The target was a nuclear transport factor 2 family protein from Sphingobacteriaceae.

Here is its sequence: MYILFITKACCYWFLTDCRGEQFAGFNCLNNIQKHKIRTTQEVANLLVKLCREGKNDQAIDELYADDIVSHEPKGSPMELTEGKAAVKDKTLGWEESVQEIHSATCCDPIVAEHHFSLVMDIDATYKEHGRIKMSEIAVYEVKDGKIVADEFFYRMG

And the starting minibinder: MSRRDRQIEKILATLSPDDRREAEAYIEDMRREAKGAPDDRRRRLLAGLPGRVFMWAILRARRAQ

Predicted structure:
């Protein structure tokens, strides 16, 4: 029975008898990673993962800086949104406007040293406007493992 | 005036007079829905109202094309 091969680094896994007791993978390594500042690539990967799972609130809570600045295209009704709470409100407004999502894709990110971009495509029926396909590019600026700015690119009409 | 009310007014100011009247009717309907909802639902509806009005305006512009 090898259940308690525990290292001082809080990394352990159980090697049970050869009859198939479970192995507790590298949980300690996961905890160590939680204390590390994320790279731009890691932020991009996690954002896209959470986006694809529809976990917008979690993505904002975990990845957005408190003082984030969010930009919509020039000439839009709401060009600028400041602060994490206001960005959550904007996202909630979109979620509440949707009746049904027919398809949604969030492409793999294109990542540079301090910025990344992605394409989002959504085919949805909206409560007031029927079925509309939308496609946009989003560009994100990362500083100290957090998104400090985003900007969305699409045409209004 | 609350932050959300200021955001809504900024959106309405970008609309034609006809679109503004329709948007105001839409807002009144949603405020009526919120008034009749349980507290948790009411808070979510009111918190999301500026973004929903924003989406209303964007989607109306796309559909007019």
């Amino acid at each position: 029975m090898y259940i308690l091969f525990i290292t001082k680094a809080c990394c352990y896994w159980f090697l049970t008898d050869c009859r198939g007791e479970q192995f507790a993978g590298f949980n300690c390594l996961n905890n160590i990673q939680k204390h590390k500042i994320r790279t731009t690539q890691e932020v991009a990967n996690l954002l896209v993962k959470l986006c694809r799972e529809g976990k917008n609130d979690q993505a904002i809570d975990e990845l957005y800086a408190d003082d984030i600045v969010s930009h919509e295209p020039k000439g839009s009704p709401m060009e600028l949104t400041e602060g994490k709470a206001a960005v959550k409100d904007k996202t909630l407004g979109w979620e509440e406007s949707v009746q049904e999502i027919h398809s949604a894709t969030c492409c793999d990110p294109i990542v540079a040293e301090h910025h990344f971009s992605l394409v989002m495509d959504i085919d949805a029926t909206y409560k007031e406007h029927g079925r509309i396909k939308m496609s946009e590019i989003a560009v994100y600026e990362v500083k100290d493992g957090k998104i400090v700015a985003d900007e969305f690119f699409y045409r209004m009409g | 005036m609350s932050r959300r009310d200021r955001q809504i007014e900024k959106i309405l100011a970008t609309l034609s007079p006809d679109d503004r009247r329709e948007a105001e009717a839409y807002i009144e309907d949603m405020r009526r829905e919120a008034k009749g909802a349980p507290d948790d639902r009411r808070r979510r509806l009111l918190a999301g109202l500026p973004g929903r009005v924003f989406m209303w305006a964007i989607l109306r512009a796309r559909r007019a094309q």

All the structures and binding outcomes here were computed predictions, not measurements.

The first trial swapped R3K and R63W into the starting design, and that impaired predicted binding. The binder's R3 had formed a salt bridge with target D89, and its R63 a hydrogen bond to the backbone of target H129. Neither survived, although lysine kept the positive charge.

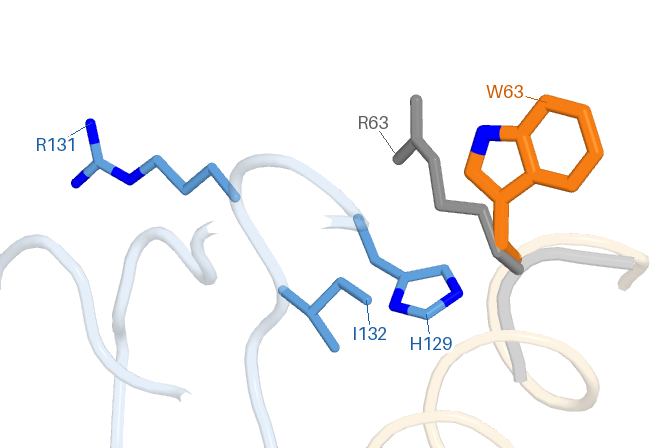
R63W beside target H129, R131 and I132, with the old side chain gray, the new one orange and the target's residues blue. The close-ups each come from a single predicted structure, whose polar contacts are dashed; some don't hold up in repeat predictions, and the text doesn't count them.

Next came F54L, A57L and R62Q, and relative to the start, predicted binding was about unchanged. L54 traded target E72 for K90, L57 settled against target P77, and Q62 lost target M134 but kept a hydrogen bond to the R155 backbone. Gains and losses may have cancelled, and the starting design stayed.

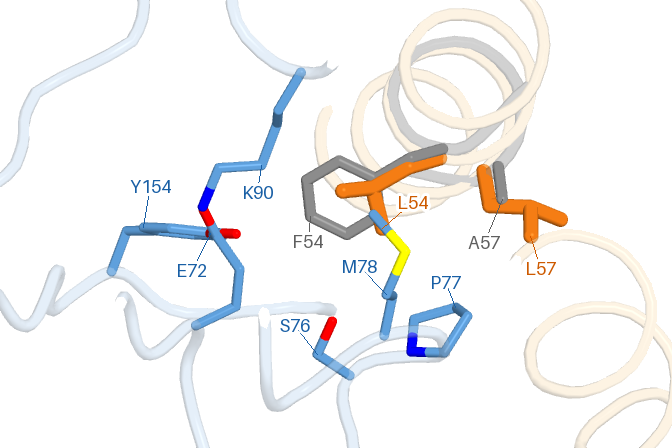
F54L and A57L near target E72, P77, M78 and K90.

For the Y26L, M55Q variant, the interface was predicted to bind better. Q55 kept methionine's contact with target W94 and added S97, perhaps a welcome neighbour for a polar amide. L26 only grazed target E128, which gained a salt bridge from binder R52, while the bridges to target D89 disappeared. Neither edit was tested alone, and both were carried forward.

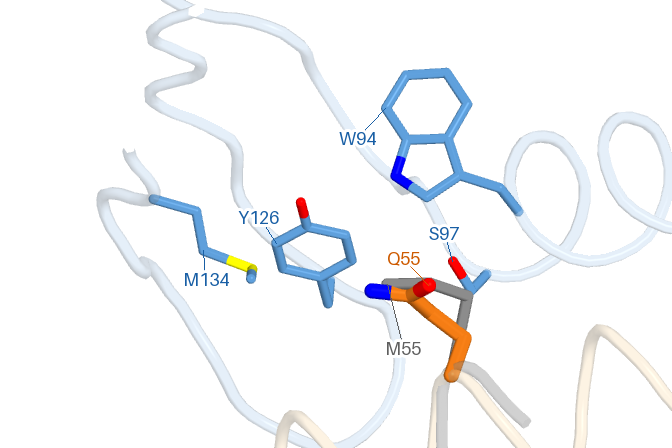
M55Q with target W94, S97, Y126 and M134.

Added to that design, R52V, I58V and R62Y boosted predicted binding. Y62 laid its ring against target I132 and M134 and hydrogen-bonded to the K133 backbone, while its own backbone bonded to that of target M156. V58 also reached M156, and V52 stayed against target G93 and E96, giving up S97 and the E128 bridge. The bridges to target D89 returned. A ring plausibly suited the hydrophobic patch, but the edits shared the credit, and all were kept.

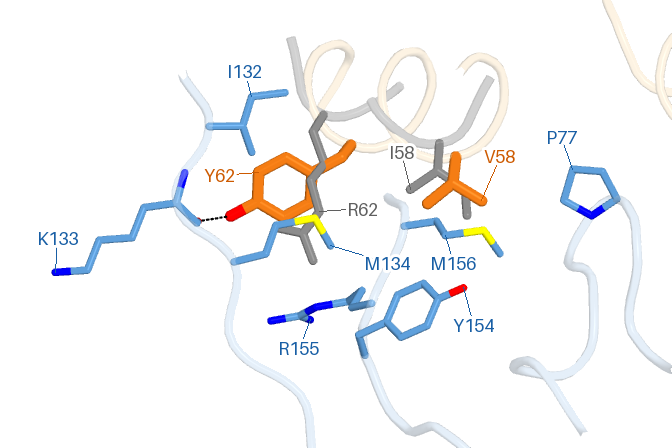
R62Y and I58V among target I132, K133, M134, Y154 and M156.

Then came R41K and V52Q, and against the best design so far, modelled binding deteriorated sharply. K41 lost arginine's salt bridge to target E96, possibly for lack of reach. Q52 kept valine's contacts and added target S97, so the lost bridge was the more visible suspect.

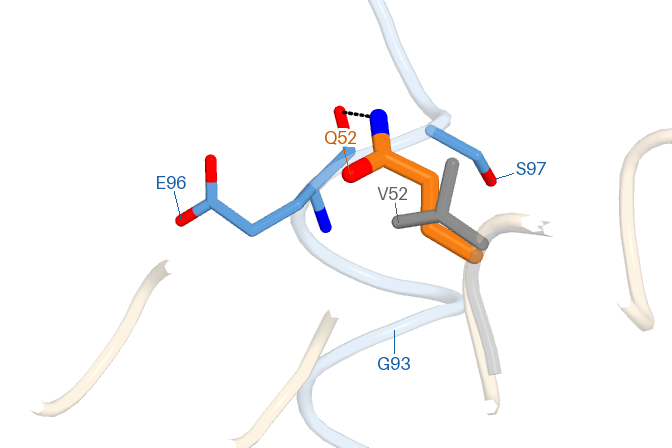
V52Q beside target G93, E96 and S97.

With F54V, A61S and Y62F, the interface was predicted to bind far worse. The small V54 no longer reached target E72. F62, lacking tyrosine's hydroxyl, lost the hydrogen bond to target K133, and the I132 contact and M156 backbone bond went too. A new hydrogen bond from S61 to target G157 apparently could not compensate.

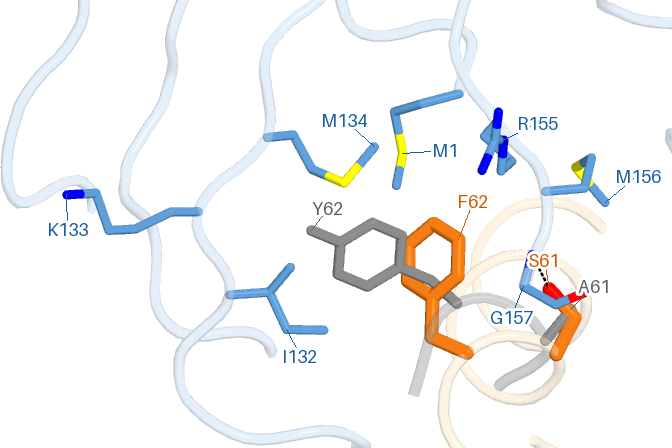
Y62F and A61S near target I132, K133, M134, M156 and G157.

Putting R3K and F54H into the best design so far greatly impaired predicted binding. The binder's first helix lost its salt bridges to target D89. H54 gained a hydrogen bond to the backbone of target M78 but left P77, a proline that may prefer a larger, less polar ring.

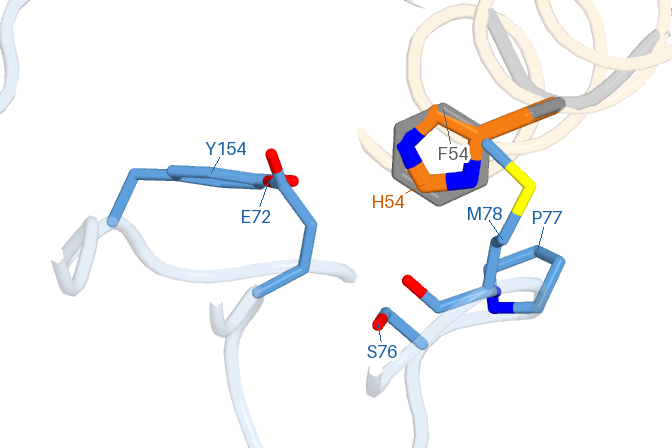
F54H with target E72, P77 and M78.

The next trial combined M30S, F54Y and Q55M, and computed binding stayed about level. Y54 preserved phenylalanine's contacts, added target S76 and hydrogen-bonded to target Y154. M55, though, lost target S97, and binder Y62 lost its bond to target K133. Position 30 had hardly met the target. Tyrosine seemed tolerable at 54, but nothing was carried forward.

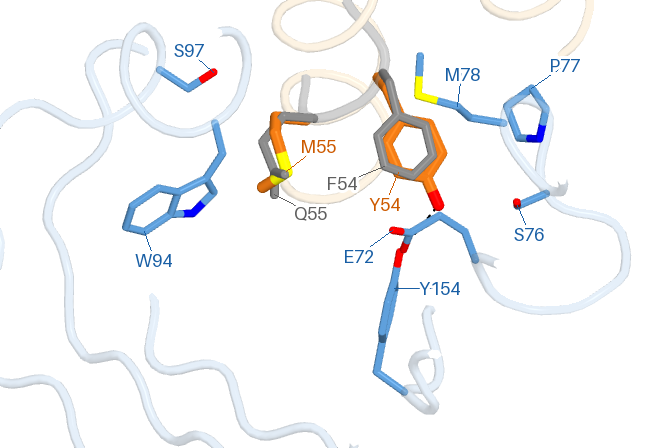
F54Y and Q55M among target S76, P77, W94, S97 and Y154.

The A47K, L59A variant was predicted to bind worse. Position 47 only brushed the target either way. L59, however, had nestled among target Y126, H129 and I132, and alanine reached only H129, which probably left that hydrophobic spot underfilled.

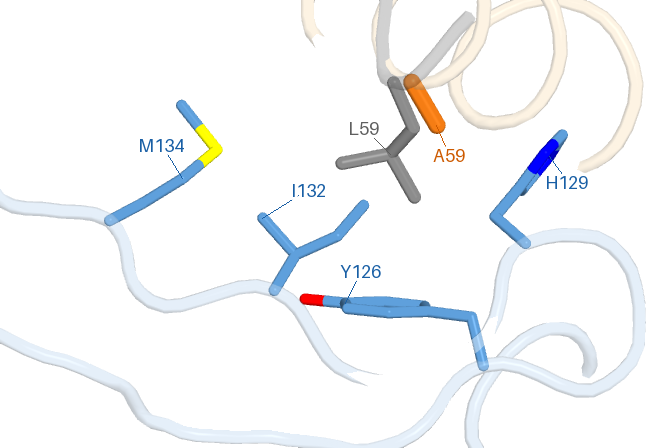
L59A beside target Y126, H129, I132 and M134.

Swapped into the best design so far, W56N and A57L severely weakened predicted binding. N56 kept the hydrogen bonds to target H129 but lost tryptophan's contact with target E128, while L57 simply stayed on target P77. Binder T14 and L26 also lost contacts. This suggested that hydrogen bonds could not stand in for the broad indole ring.

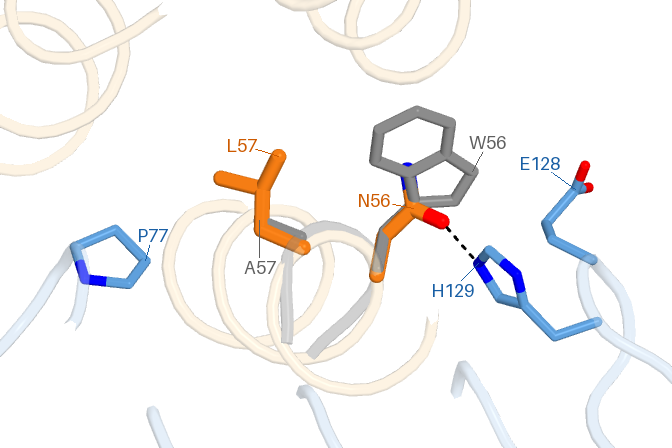
W56N and A57L with target P77, E128 and H129.

After R44K, F54H and Y62W, modelled binding deteriorated. H54 again let go of target P77. W62 still covered target I132 and M134 but lacked the hydrogen bonds to K133 and M156, so a ring alone may not have sufficed. Position 44 merely skimmed target L92, before and after.

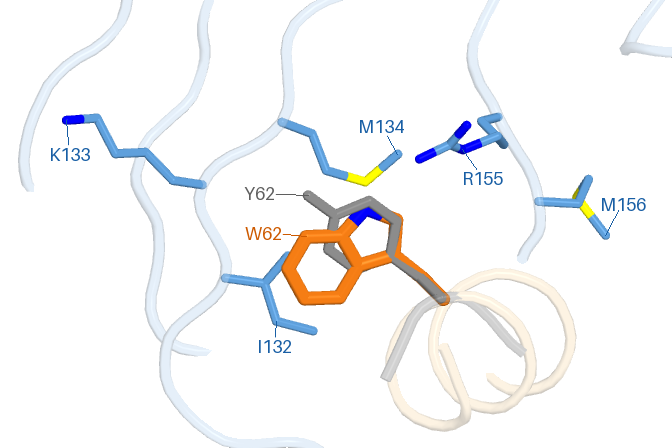
Y62W near target I132, K133, M134 and M156.

With D29R and G48A, the interface was predicted to bind better. D29 had made no lasting contact, whereas the longer, positive R29 formed a salt bridge with target E128. The methyl of A48 rested against target L92 and E96, and alanine generally steadies a helix better than glycine. Either edit could have helped, and both joined the best design so far.

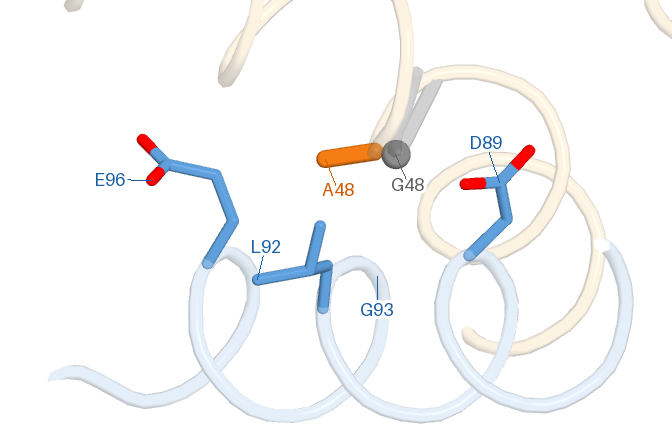
G48A beside target D89, L92, G93 and E96.

On that new background, M30Y, F54M and W56L greatly impaired predicted binding. M54 lost target P77, and L56 lost its hydrogen bonds to target H129 and scarcely met E128. Y30 remained peripheral. Removing the rings at 54 and 56 was a likely cost, though binder R41 also lost its bridge to target E96.

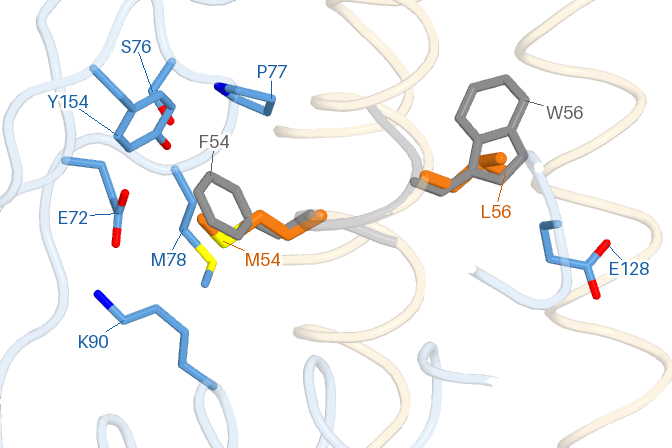
F54M and W56L with target E72, P77, M78, K90 and E128.

Then came R3S, L45Q and Y62F, and computed binding fell steeply. S3 gave up target A86 and D89, Q45 left target E96, and the bridge from binder R41 to E96 broke. F62 again lacked the hydrogen bonds seen with tyrosine. With losses at every site, no single edit could be blamed.

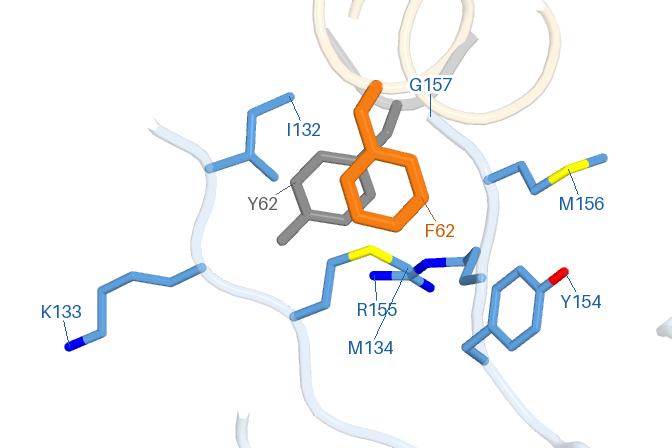
Y62F among target I132, K133, M134, Y154, R155 and M156.

The R4N, L45D variant was expected to bind far worse. D45 put a negative charge beside target E96, where leucine had rested, and presumably repelled it. The neutral N4 lost the salt bridge to target D89, and the bridges from binder R3 and R41 vanished as well.

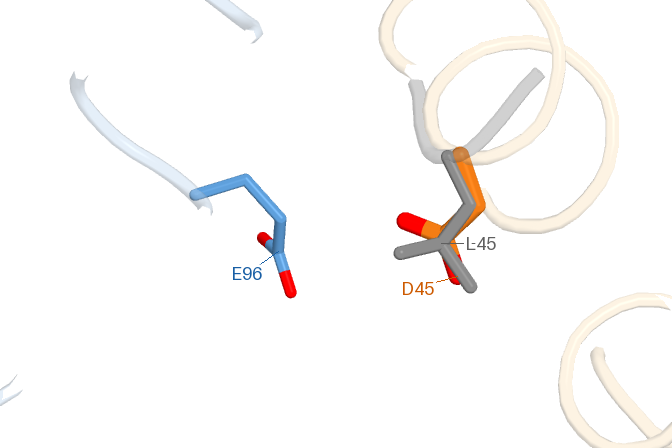
L45D next to target E96.

Introducing F54V and Q55K into the best design so far sharply reduced predicted binding. F54 had touched target E72, P77, M78 and K90, and valine retained only M78. K55 stayed against target W94 but lost S97. Both edits thinned the interface, so either may have contributed.

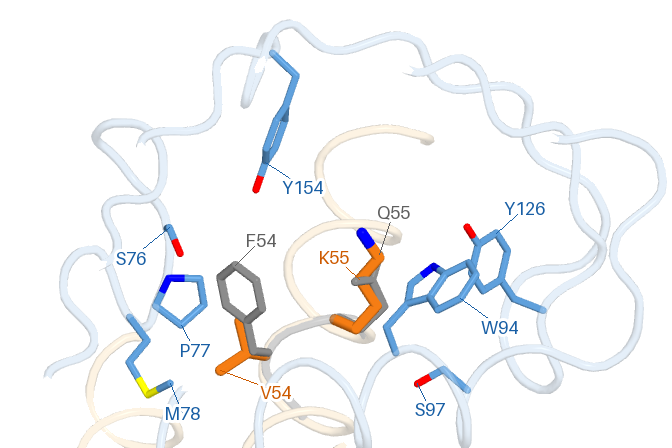
F54V and Q55K near target P77, M78, W94 and S97.

So the best design overall carried Y26L, D29R, G48A, R52V, M55Q, I58V and R62Y. It was predicted to bind far better than the start, with a confidently modelled interface.

Here is its sequence: MSRRDRQIEKILATLSPDDRREAEALIERMRREAKGAPDDRRRRLLAALPGVVFQWAVLRAYRAQ

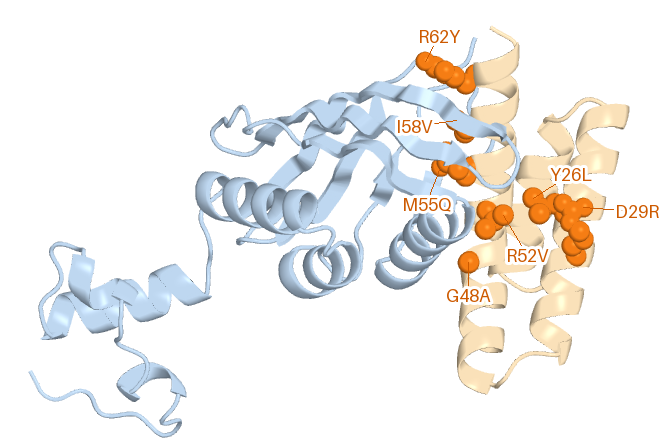
The whole final complex, with the target pale blue, the binder pale orange and the side chains that differ from the start as orange spheres.

What did this target want from a binder? The predictions favored an interface carried by the binder's third helix, though every lesson came from combined edits. They favored phenylalanine, or perhaps tyrosine, at 54 against target P77 and M78, tryptophan at 56 against target E128 and H129, and leucine at 59 among target Y126, H129 and I132. At 62 they favored tyrosine, offering a ring to target I132 and M134 and a hydrogen bond to K133. Between these sat compact hydrophobic residues at 48, 52 and 58, and a glutamine at 55 reaching target S97.

Around that core, the predictions favored arginines facing the target's acids: binder R3 and R4 at D89, binder R41 at E96, and binder R29 at E128. They disfavored designs that shrank the binder's side chains at 56 or 59, put valine or histidine at 54, exchanged Y62 for another ring, replaced R3 or R41 even with lysine, or brought a negative charge up to target E96.